Side-chain substitutions in a nanobody against a RidA family protein

The target is a RidA family protein from Sphingomonadales: MPITKINPDTLPDAGSLGYTQVVTSPPGTLIFCSGQVALDRDGTPVPEDLAEQSRIAAGNVKLALEAAGATPGDITAMRLYIVDLDPEKMAAVGSALPALFGGSAPAATAIGVTSLADPDYKVEIEVTAVVS

The starting binder is a nanobody (VHH) of 116 residues: EVQLVESGGGLVQAGGSLRLSCAASGSKYIGLIVGWYRQAPGKQRVVVASILGRRITNYSNSVKGRFTISRDNAKNTVYLQMNSLKPEDTAVYYCWLQLFTGTDYWGQGTQVTVSS

This is the structural model for those sequences.
């Protein structure tokens, strides 16, 4: 059974903004992925460009999901952590999100932070998912 | 489907002002991020001003202090107030918005011409 996306009339219309207010799932395996940053297993230097970092982090989310037998369509919630968030930074991160989502995002949060675990990291993407 | 409609462009003398408007159809809210870009003849389209949510704004250095982006939630409209216009501000101005999925939409553009 796939997840269900709910935008109740009692909350602001998240559908027109491209995300979902509430996600429910039937019973299944809960998948919790560590936050992903712009690192690969080959030691490639972290790029300075935020859009490029976001592409790498989104790719790593896909790899983490694959390890659990999941796909991006199984994502129930996503959190974006963006260093010193401003409109241009949100746009750069957003440019990488179509790789994870086609028509709509799951429950979603974007958060500006002062720093991540290394000063080179400008974005971190955390997801949860469910598979039957 | 979201459609963006720009208005308010035109011809103005240097030192003058214009106010651009961008209205989104097919949505009760104009996206998470809304911005104004411009493209001068023979140049790349570049960001001029952007607004995240209701009040978090950014401006390019070339327009800081002269241009103001604002949002009227009751009208689902974003504005660009352009003051102290210079000939180098001559360009086609585009409204742009991005949804949380990363999907973006562009308006068709409105010409702003600043004569010396």
């Amino acid at each position: 059974m796939p997840i269900t996306k709910i935008n109740p009339d009692t909350l602001p219309d998240a559908g027109s903004l491209g995300y979902t207010q509430v996600v429910t799932s039937p019973p299944g395996t809960l998948i919790f992925c560590s936050g992903q940053v712009a690192l690969d297993r080959d030691g490639t230097p972290v790029p300075e460009d935020l859009a490029e970092q976001s592409r790498i982090a989104a790719g790593n989310v896909k790899l983490a999901l694959e390890a659990a037998g999941a796909t991006p369509g199984d994502i129930t919630a996503m959190r974006l952590y963006i260093v010193d968030l401003d409109p241009e930074k949100m746009a750069a991160v957003g440019s990488a999100l179509p790789a994870l989502f086609g028509g709509s995002a799951p429950a979603a949060t974007a958060i500006g932070v002062t720093s991540l675990a290394d000063p080179d990291y400008k974005v971190e993407i955390e997801v949860t998912a469910v598979v039957s | 489907e979201v459609q963006l409609v720009e208005s308010g462009g035109g011809l103005v003398q240097a030192g003058g002002s214009l106010r651009l408007s961008c209205a989104a159809s097919g949505s009760k809210y104009i996206g998470l991020i809304v911005g104004w870009y411009r493209q001068a003849p023979g140049k790349q389209r570049v960001v001029v001003a952007s607004i995240l949510g209701r009040r978090i704004t950014n401006y390019s250095n070339s327009v800081k202090g002269r241009f103001t982006i604002s949002r009227d939630n009751a009208k689902n409209t974003v504005y660009l107030q352009m003051n102290s216009l210079k000939p180098e501000d001559t360009a086609v101005y585009y409204c742009w918005l991005q949804l949380f999925t990363g999907t973006d939409y562009w308006g068709q553009g409105t010409q702003v011409t600043v004569s010396s």

The site includes a helical stretch of the target around P87, M90 and A91, the segment from S16 to Y19, and strand residues such as L80 and A108. The binder's CDR2 lies against P87, while its CDR1 contacts D13, M90 and A91. In CDR3, binder F100 forms a backbone hydrogen bond with target L17 and rests among G18, Y19, M78, L80, A108 and A110. Residues are numbered sequentially along each chain, without an antibody numbering scheme.

Every structure and every statement about binding here comes from computation rather than measurement. Each candidate is compared with the parent sequence, meaning the best design up to that point, and all substitutions are in the binder.

The first candidate combines N58E in CDR2 with F100H in CDR3, and predicted binding is far weaker. The original N58 touches target P87 and F100 fills a largely nonpolar pocket, but the variant cannot be placed reliably. Histidine may be too polar for that pocket, and glutamate may be repelled by target D86 and E88; either could be responsible.

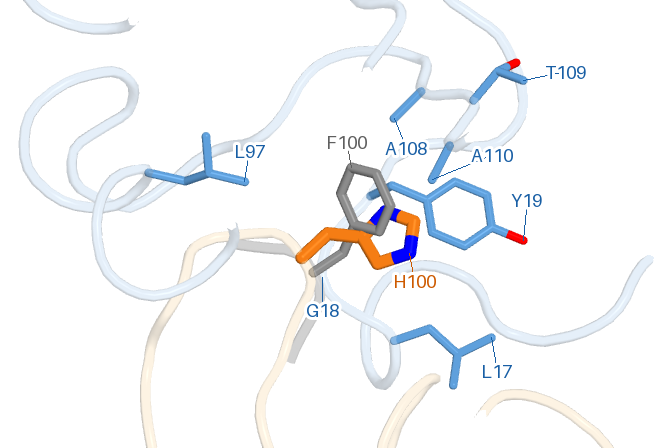
F100H near target L17, G18, Y19 and A108, with the old side chain gray, the new one orange and target residues blue. Dashes in these pictures mark polar contacts in a single prediction; the description keeps to bonds found in a majority of the models.

I51V, in CDR2, is predicted to be beneficial. Both side chains only graze target P87, and the differences appear elsewhere. Binder Y29 moves from target D13 to S16, while binder I30 gains a backbone hydrogen bond with S16 and contact with L17. Binder Q98 loses its hydrogen bond to the backbone of target A91. The smaller valine may act indirectly, letting CDR1 settle differently. V51 enters the parent sequence.

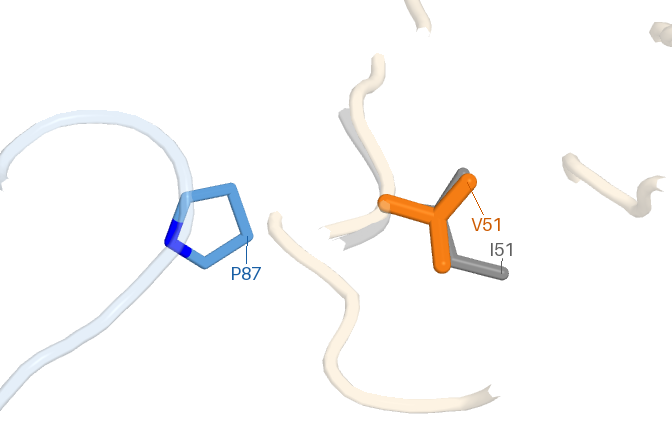
I51V beside target P87.

A candidate with Y29F in CDR1 and G102K in CDR3 is expected to be a much weaker binder. In the parent sequence, Y29 lies against target G15 and S16, and binder G102 brushes target G94, L97 and P98. The variant has no dependable binding mode. A long, charged lysine may not fit where glycine sits, although loss of the tyrosine hydroxyl could also matter.

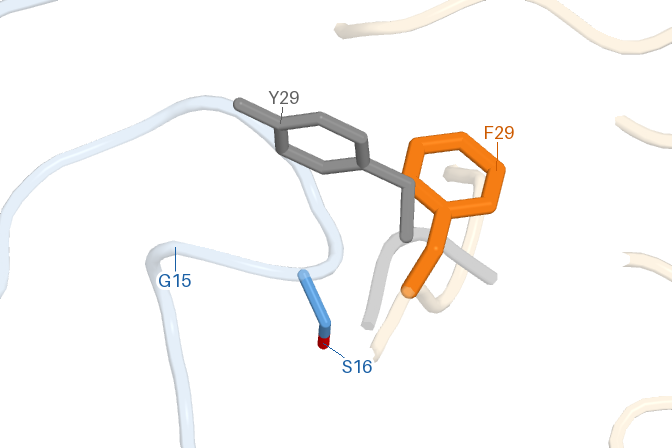
Y29F near target G15 and S16, with the variant overlaid on the earlier design's pose.

The CDR2 pair L52I and N58T scores below the parent sequence. I52 keeps the leucine's contacts with target L85, P87 and M90 and adds D86, while T58 touches P87 as asparagine does. These contacts do not explain the decline, and both substitutions are dropped.

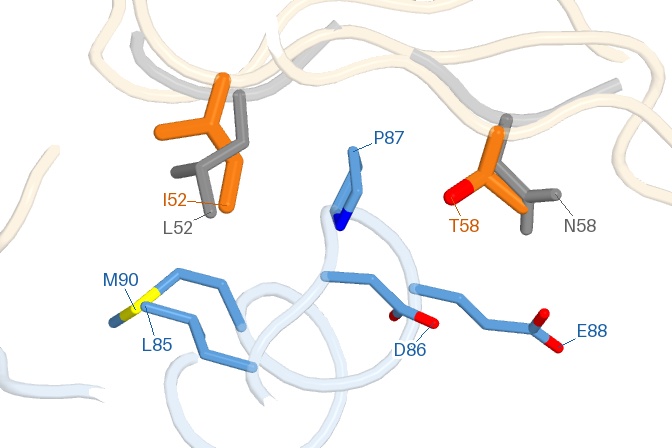
L52I and N58T with target L85, D86, P87, E88 and M90.

With V51P and F100Y, predicted binding is much weaker. The slight contact of V51 with target P87 and the extensive contacts of F100 give way to an uncertain placement of the whole binder. Proline removes a backbone hydrogen-bond donor and could distort the base of CDR2, while tyrosine brings a hydroxyl that the pocket may not accommodate.

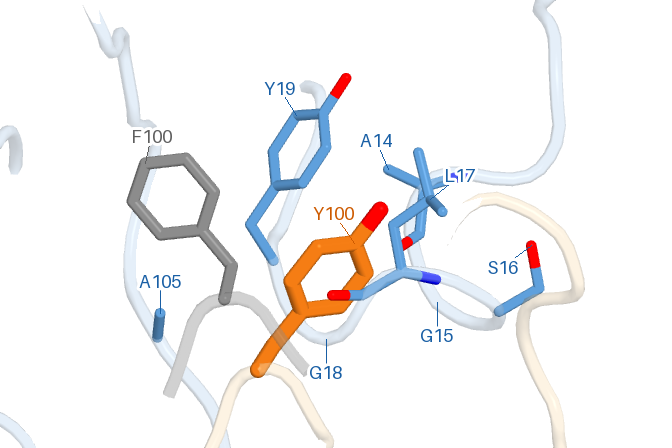
F100Y near target L17, G18, Y19 and A105, with the variant overlaid on the earlier design's pose.

L32F, in CDR1, is predicted to be deleterious. Phenylalanine contacts target M90 just as leucine does, but binder I30 loses its hydrogen bond with S16 and its contact with L17, and binder Q98 leaves target G94. In this background the larger ring appears to displace its neighbors without finding a new partner.

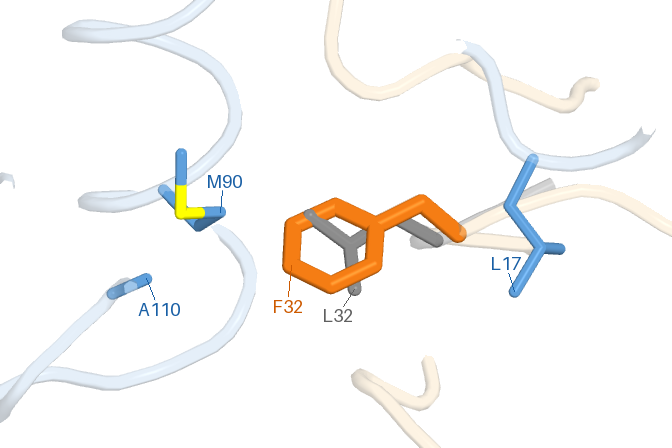
L32F with target L17, M90 and A110.

The next candidate pairs L32F with L52M and is expected to be a stronger binder. F32 again rests on target M90, and M52 adds D86 to the L85, P87 and M90 contacts of leucine. Binder L99 loses target G18, but I30 keeps its hold. Since L32F alone is unfavorable, the methionine makes the difference here, perhaps because its flexible chain adapts to the ring where both meet M90. Both substitutions are carried forward.

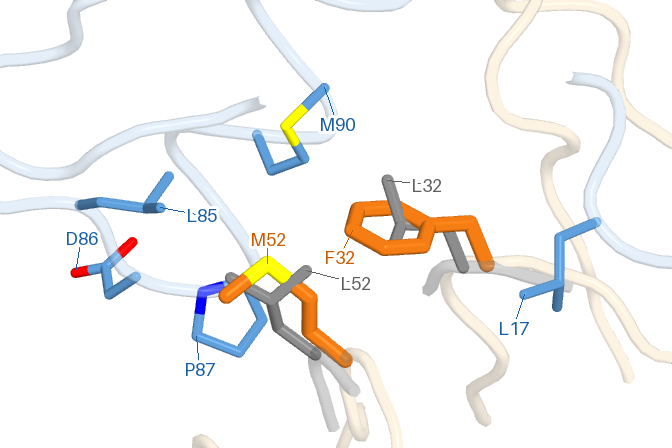
L32F and L52M with target L17, L85, D86, P87 and M90.

M52V together with F100M scores far below the new parent sequence. M52 spans target L85, D86, P87 and M90, and F100 reaches Y19, L80, A108 and A110, whereas the variant's contacts cannot be assigned with confidence. Both replacements are hydrophobic, which suggests that shape matters too: valine has less reach, and methionine lacks a flat ring.

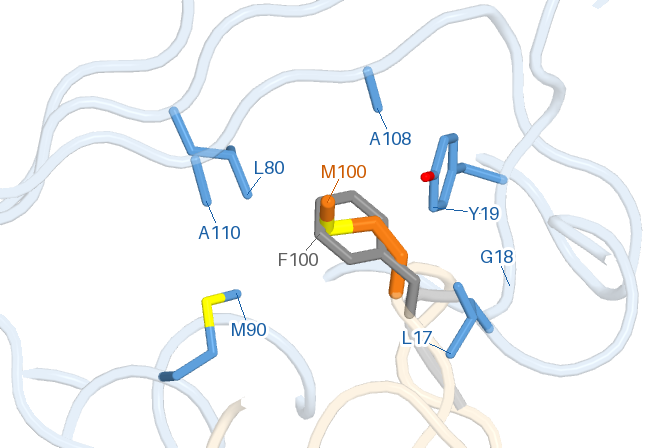
F100M among target L17, Y19, L80, M90, A108 and A110.

Predicted binding is stronger with I33V in CDR1. Isoleucine touches target M90 and A91, whereas valine touches P87 and M90. Removing one methylene group may let the binder sit more comfortably on this helix, even though a hydrogen bond between binder N58 and target E88 disappears. V33 joins the parent sequence.

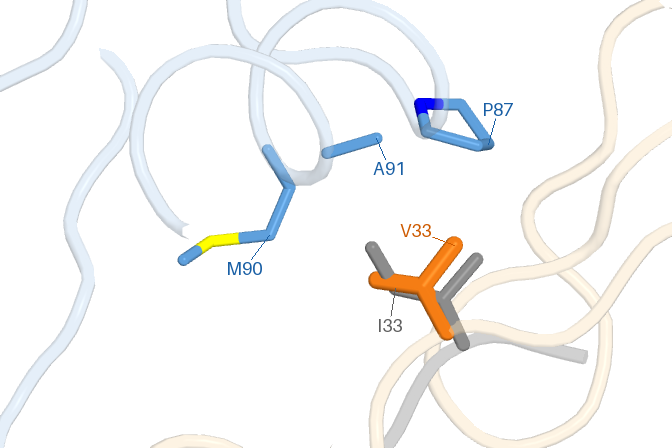
I33V against target P87, M90 and A91.

The adjacent CDR3 substitutions F100L and T101F are predicted to be strongly deleterious. In the parent sequence, F100 occupies its pocket and T101 lies against the target's F101, S104 and A105. No reliable complex emerges for the variant. Leucine may underfill the pocket, or the new ring may crowd the target loop next to it.

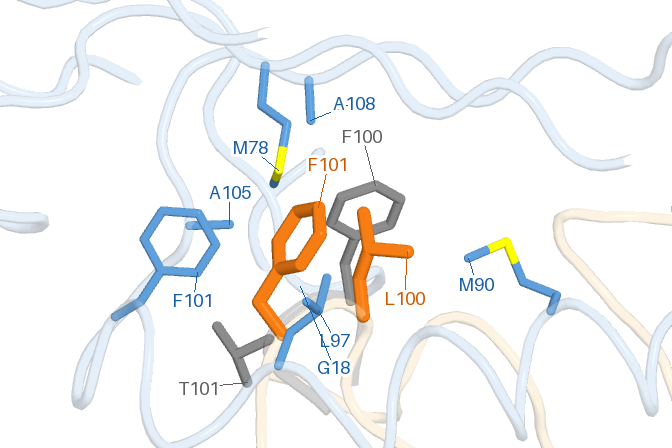
F100L and T101F near the target's M78, L97, F101, A105 and A108.

G31F, in CDR1, is expected to give a far weaker binder. Glycine lies at the edge of target S16 and L17, yet the much larger phenylalanine makes no consistent contact with the target. Binder F100 also loses target M78 and L80, suggesting that it sits less deeply. This position may need glycine's small size or its backbone freedom.

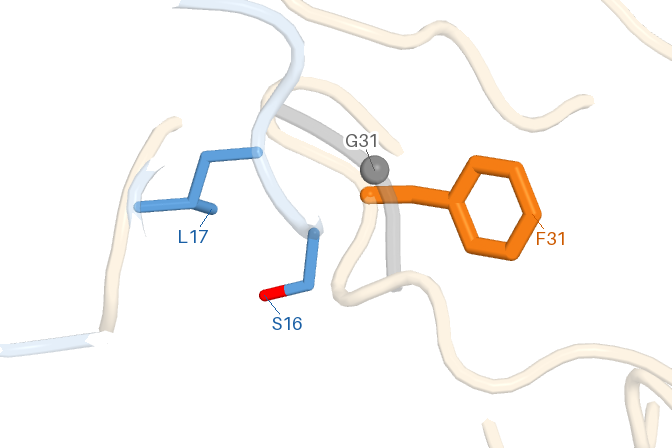
G31F near target S16 and L17.

Restoring two starting residues with V51I and M52L is predicted to be neutral. Position 51 still just reaches target P87, and L52 keeps L85, P87 and M90 but not D86. Binder V47, in the framework, loses contact with target E88. The earlier advantages of V51 and M52 thus seem to depend on the surrounding sequence. The parent sequence keeps both.

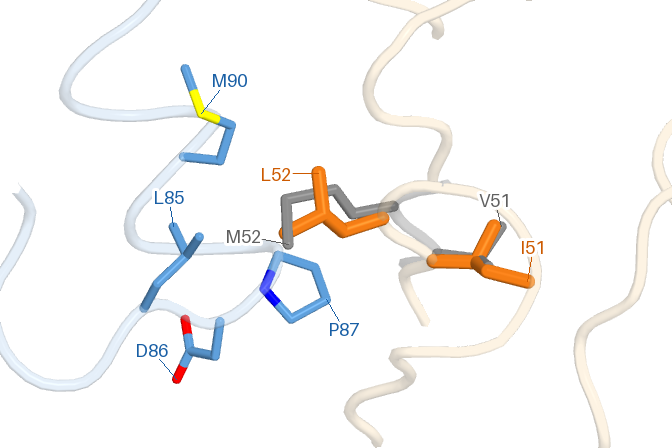
V51I and M52L with target L85, D86, P87 and M90.

A candidate carrying I56M and N58S in CDR2 scores above the parent sequence. Isoleucine touches only target P87, while the longer methionine also reaches D86. Serine preserves the asparagine's contacts with P87 and E88, and binder F100 gains target A105. Broader coverage of the start of the helix is a plausible cause, though neither substitution is tested alone. Both are retained.

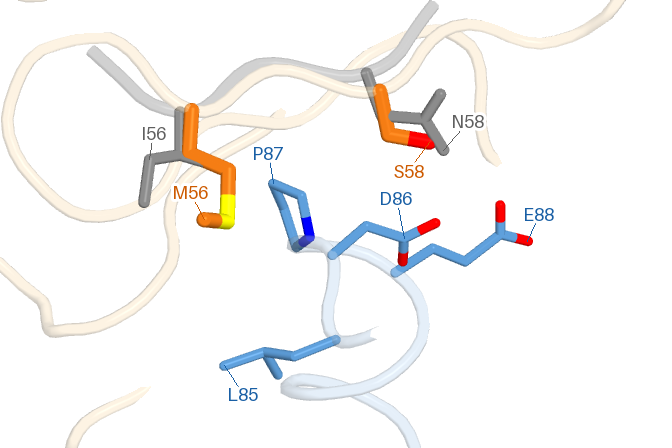
I56M and N58S with target L85, D86, P87 and E88.

I30V, in CDR1, leaves predicted binding essentially unchanged. Valine maintains the backbone hydrogen bond with target S16 and the contacts with S16 and L17. A main-chain bond does not require a particular side chain, and isoleucine's extra carbon apparently adds little. I30 stays.

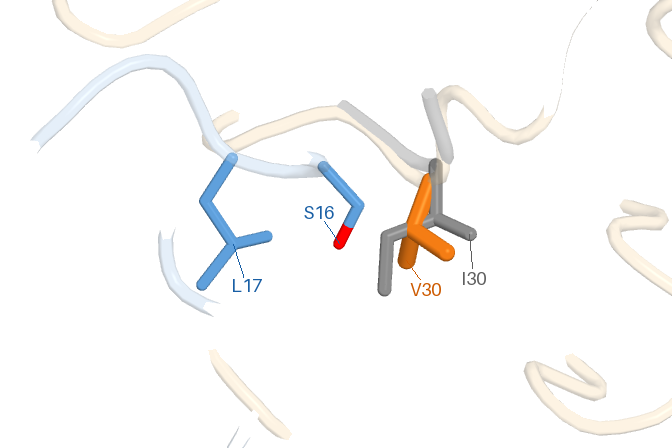
I30V beside target S16 and L17.

Replacing two binder glycines, through G31I and G102Y, makes predicted binding far weaker. G31 normally skims target S16 and L17, and binder G102 skims target G94, L97 and P98; the variant has no well-defined position on the target. The result agrees with G31F in suggesting little tolerance for bulk at 31, but the tyrosine could contribute as well.

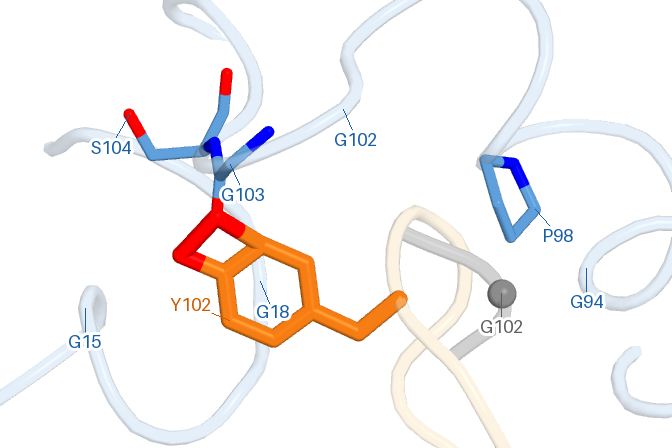
G102Y near the target's G94, P98, G102, G103 and S104.

F32W scores about level with the parent sequence. Phenylalanine touches target M90, and the larger tryptophan extends to L17 and Y19 too. The added contact brings no predicted gain, possibly because fitting the indole ring carries an offsetting cost. F32 is kept.

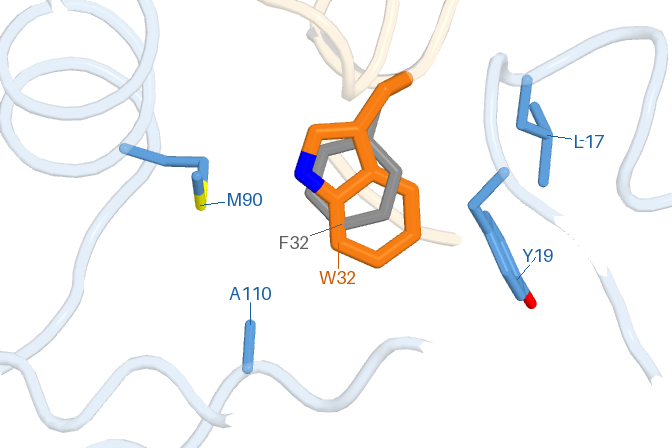
F32W with target L17, Y19, M90 and A110.

K28T in CDR1, combined with S58K in CDR2, is predicted to be beneficial. Residue 28 has only marginal contact with target S16 as either lysine or threonine. K58 keeps the serine's contacts with target P87 and E88 and adds salt bridges to D86 and E88. Charge complementarity is the likeliest explanation, although a contribution from K28T cannot be excluded. Both substitutions are adopted.

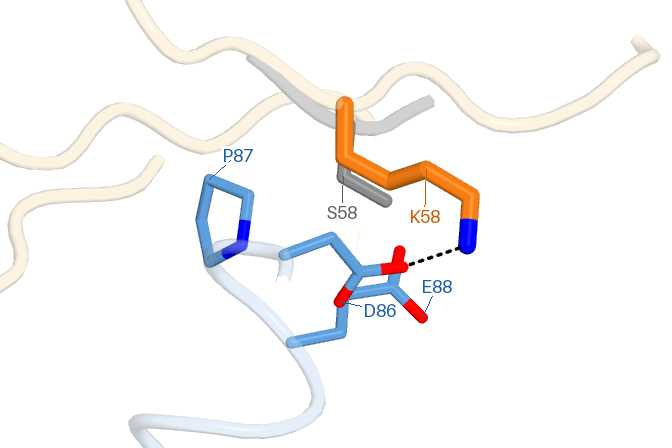
S58K with target D86, P87 and E88.

This candidate is the best overall. It differs from the starting design by K28T, L32F, I33V, I51V, L52M, I56M and N58K, scores far above it, and has a confidently predicted interface.

Its sequence is: EVQLVESGGGLVQAGGSLRLSCAASGSTYIGFVVGWYRQAPGKQRVVVASVMGRRMTKYSNSVKGRFTISRDNAKNTVYLQMNSLKPEDTAVYYCWLQLFTGTDYWGQGTQVTVSS

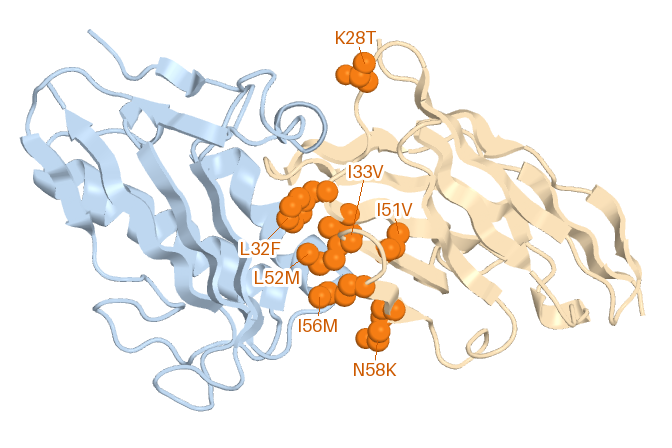
The final complex, with the target pale blue, the binder pale orange and side chains that differ from the start shown as orange spheres.

Against this target, the predictions favor phenylalanine at binder position 100, set among target G18, Y19, L80, A105 and A108 and hydrogen bonded through its backbone to L17. Candidates with histidine, tyrosine, methionine or leucine there all score far below their parent sequences, though each carries a second substitution. Alongside it, binder W96 and Q98 meet target A91, and T101 lies against the loop containing S104.

On the target surface formed by L85, P87 and M90, the predictions favor hydrophobic side chains of suitable shape: a compact valine at binder position 33, methionines at 52 and 56, and an aromatic ring at 32 in combination with M52. Leucine can also serve at 52 in a later background. The acidic D86 and E88 appear to suit a lysine at binder position 58, while isoleucine or valine at 30 supports the backbone bond to target S16.

The predictions argue against bulk at binder G31 and, less directly, against large residues at binder G102, proline at 51 or an acid at 58. They also give no reason to enlarge a side chain merely to add contacts, since the smaller residue is favored at 33 and the larger tryptophan gains nothing at 32.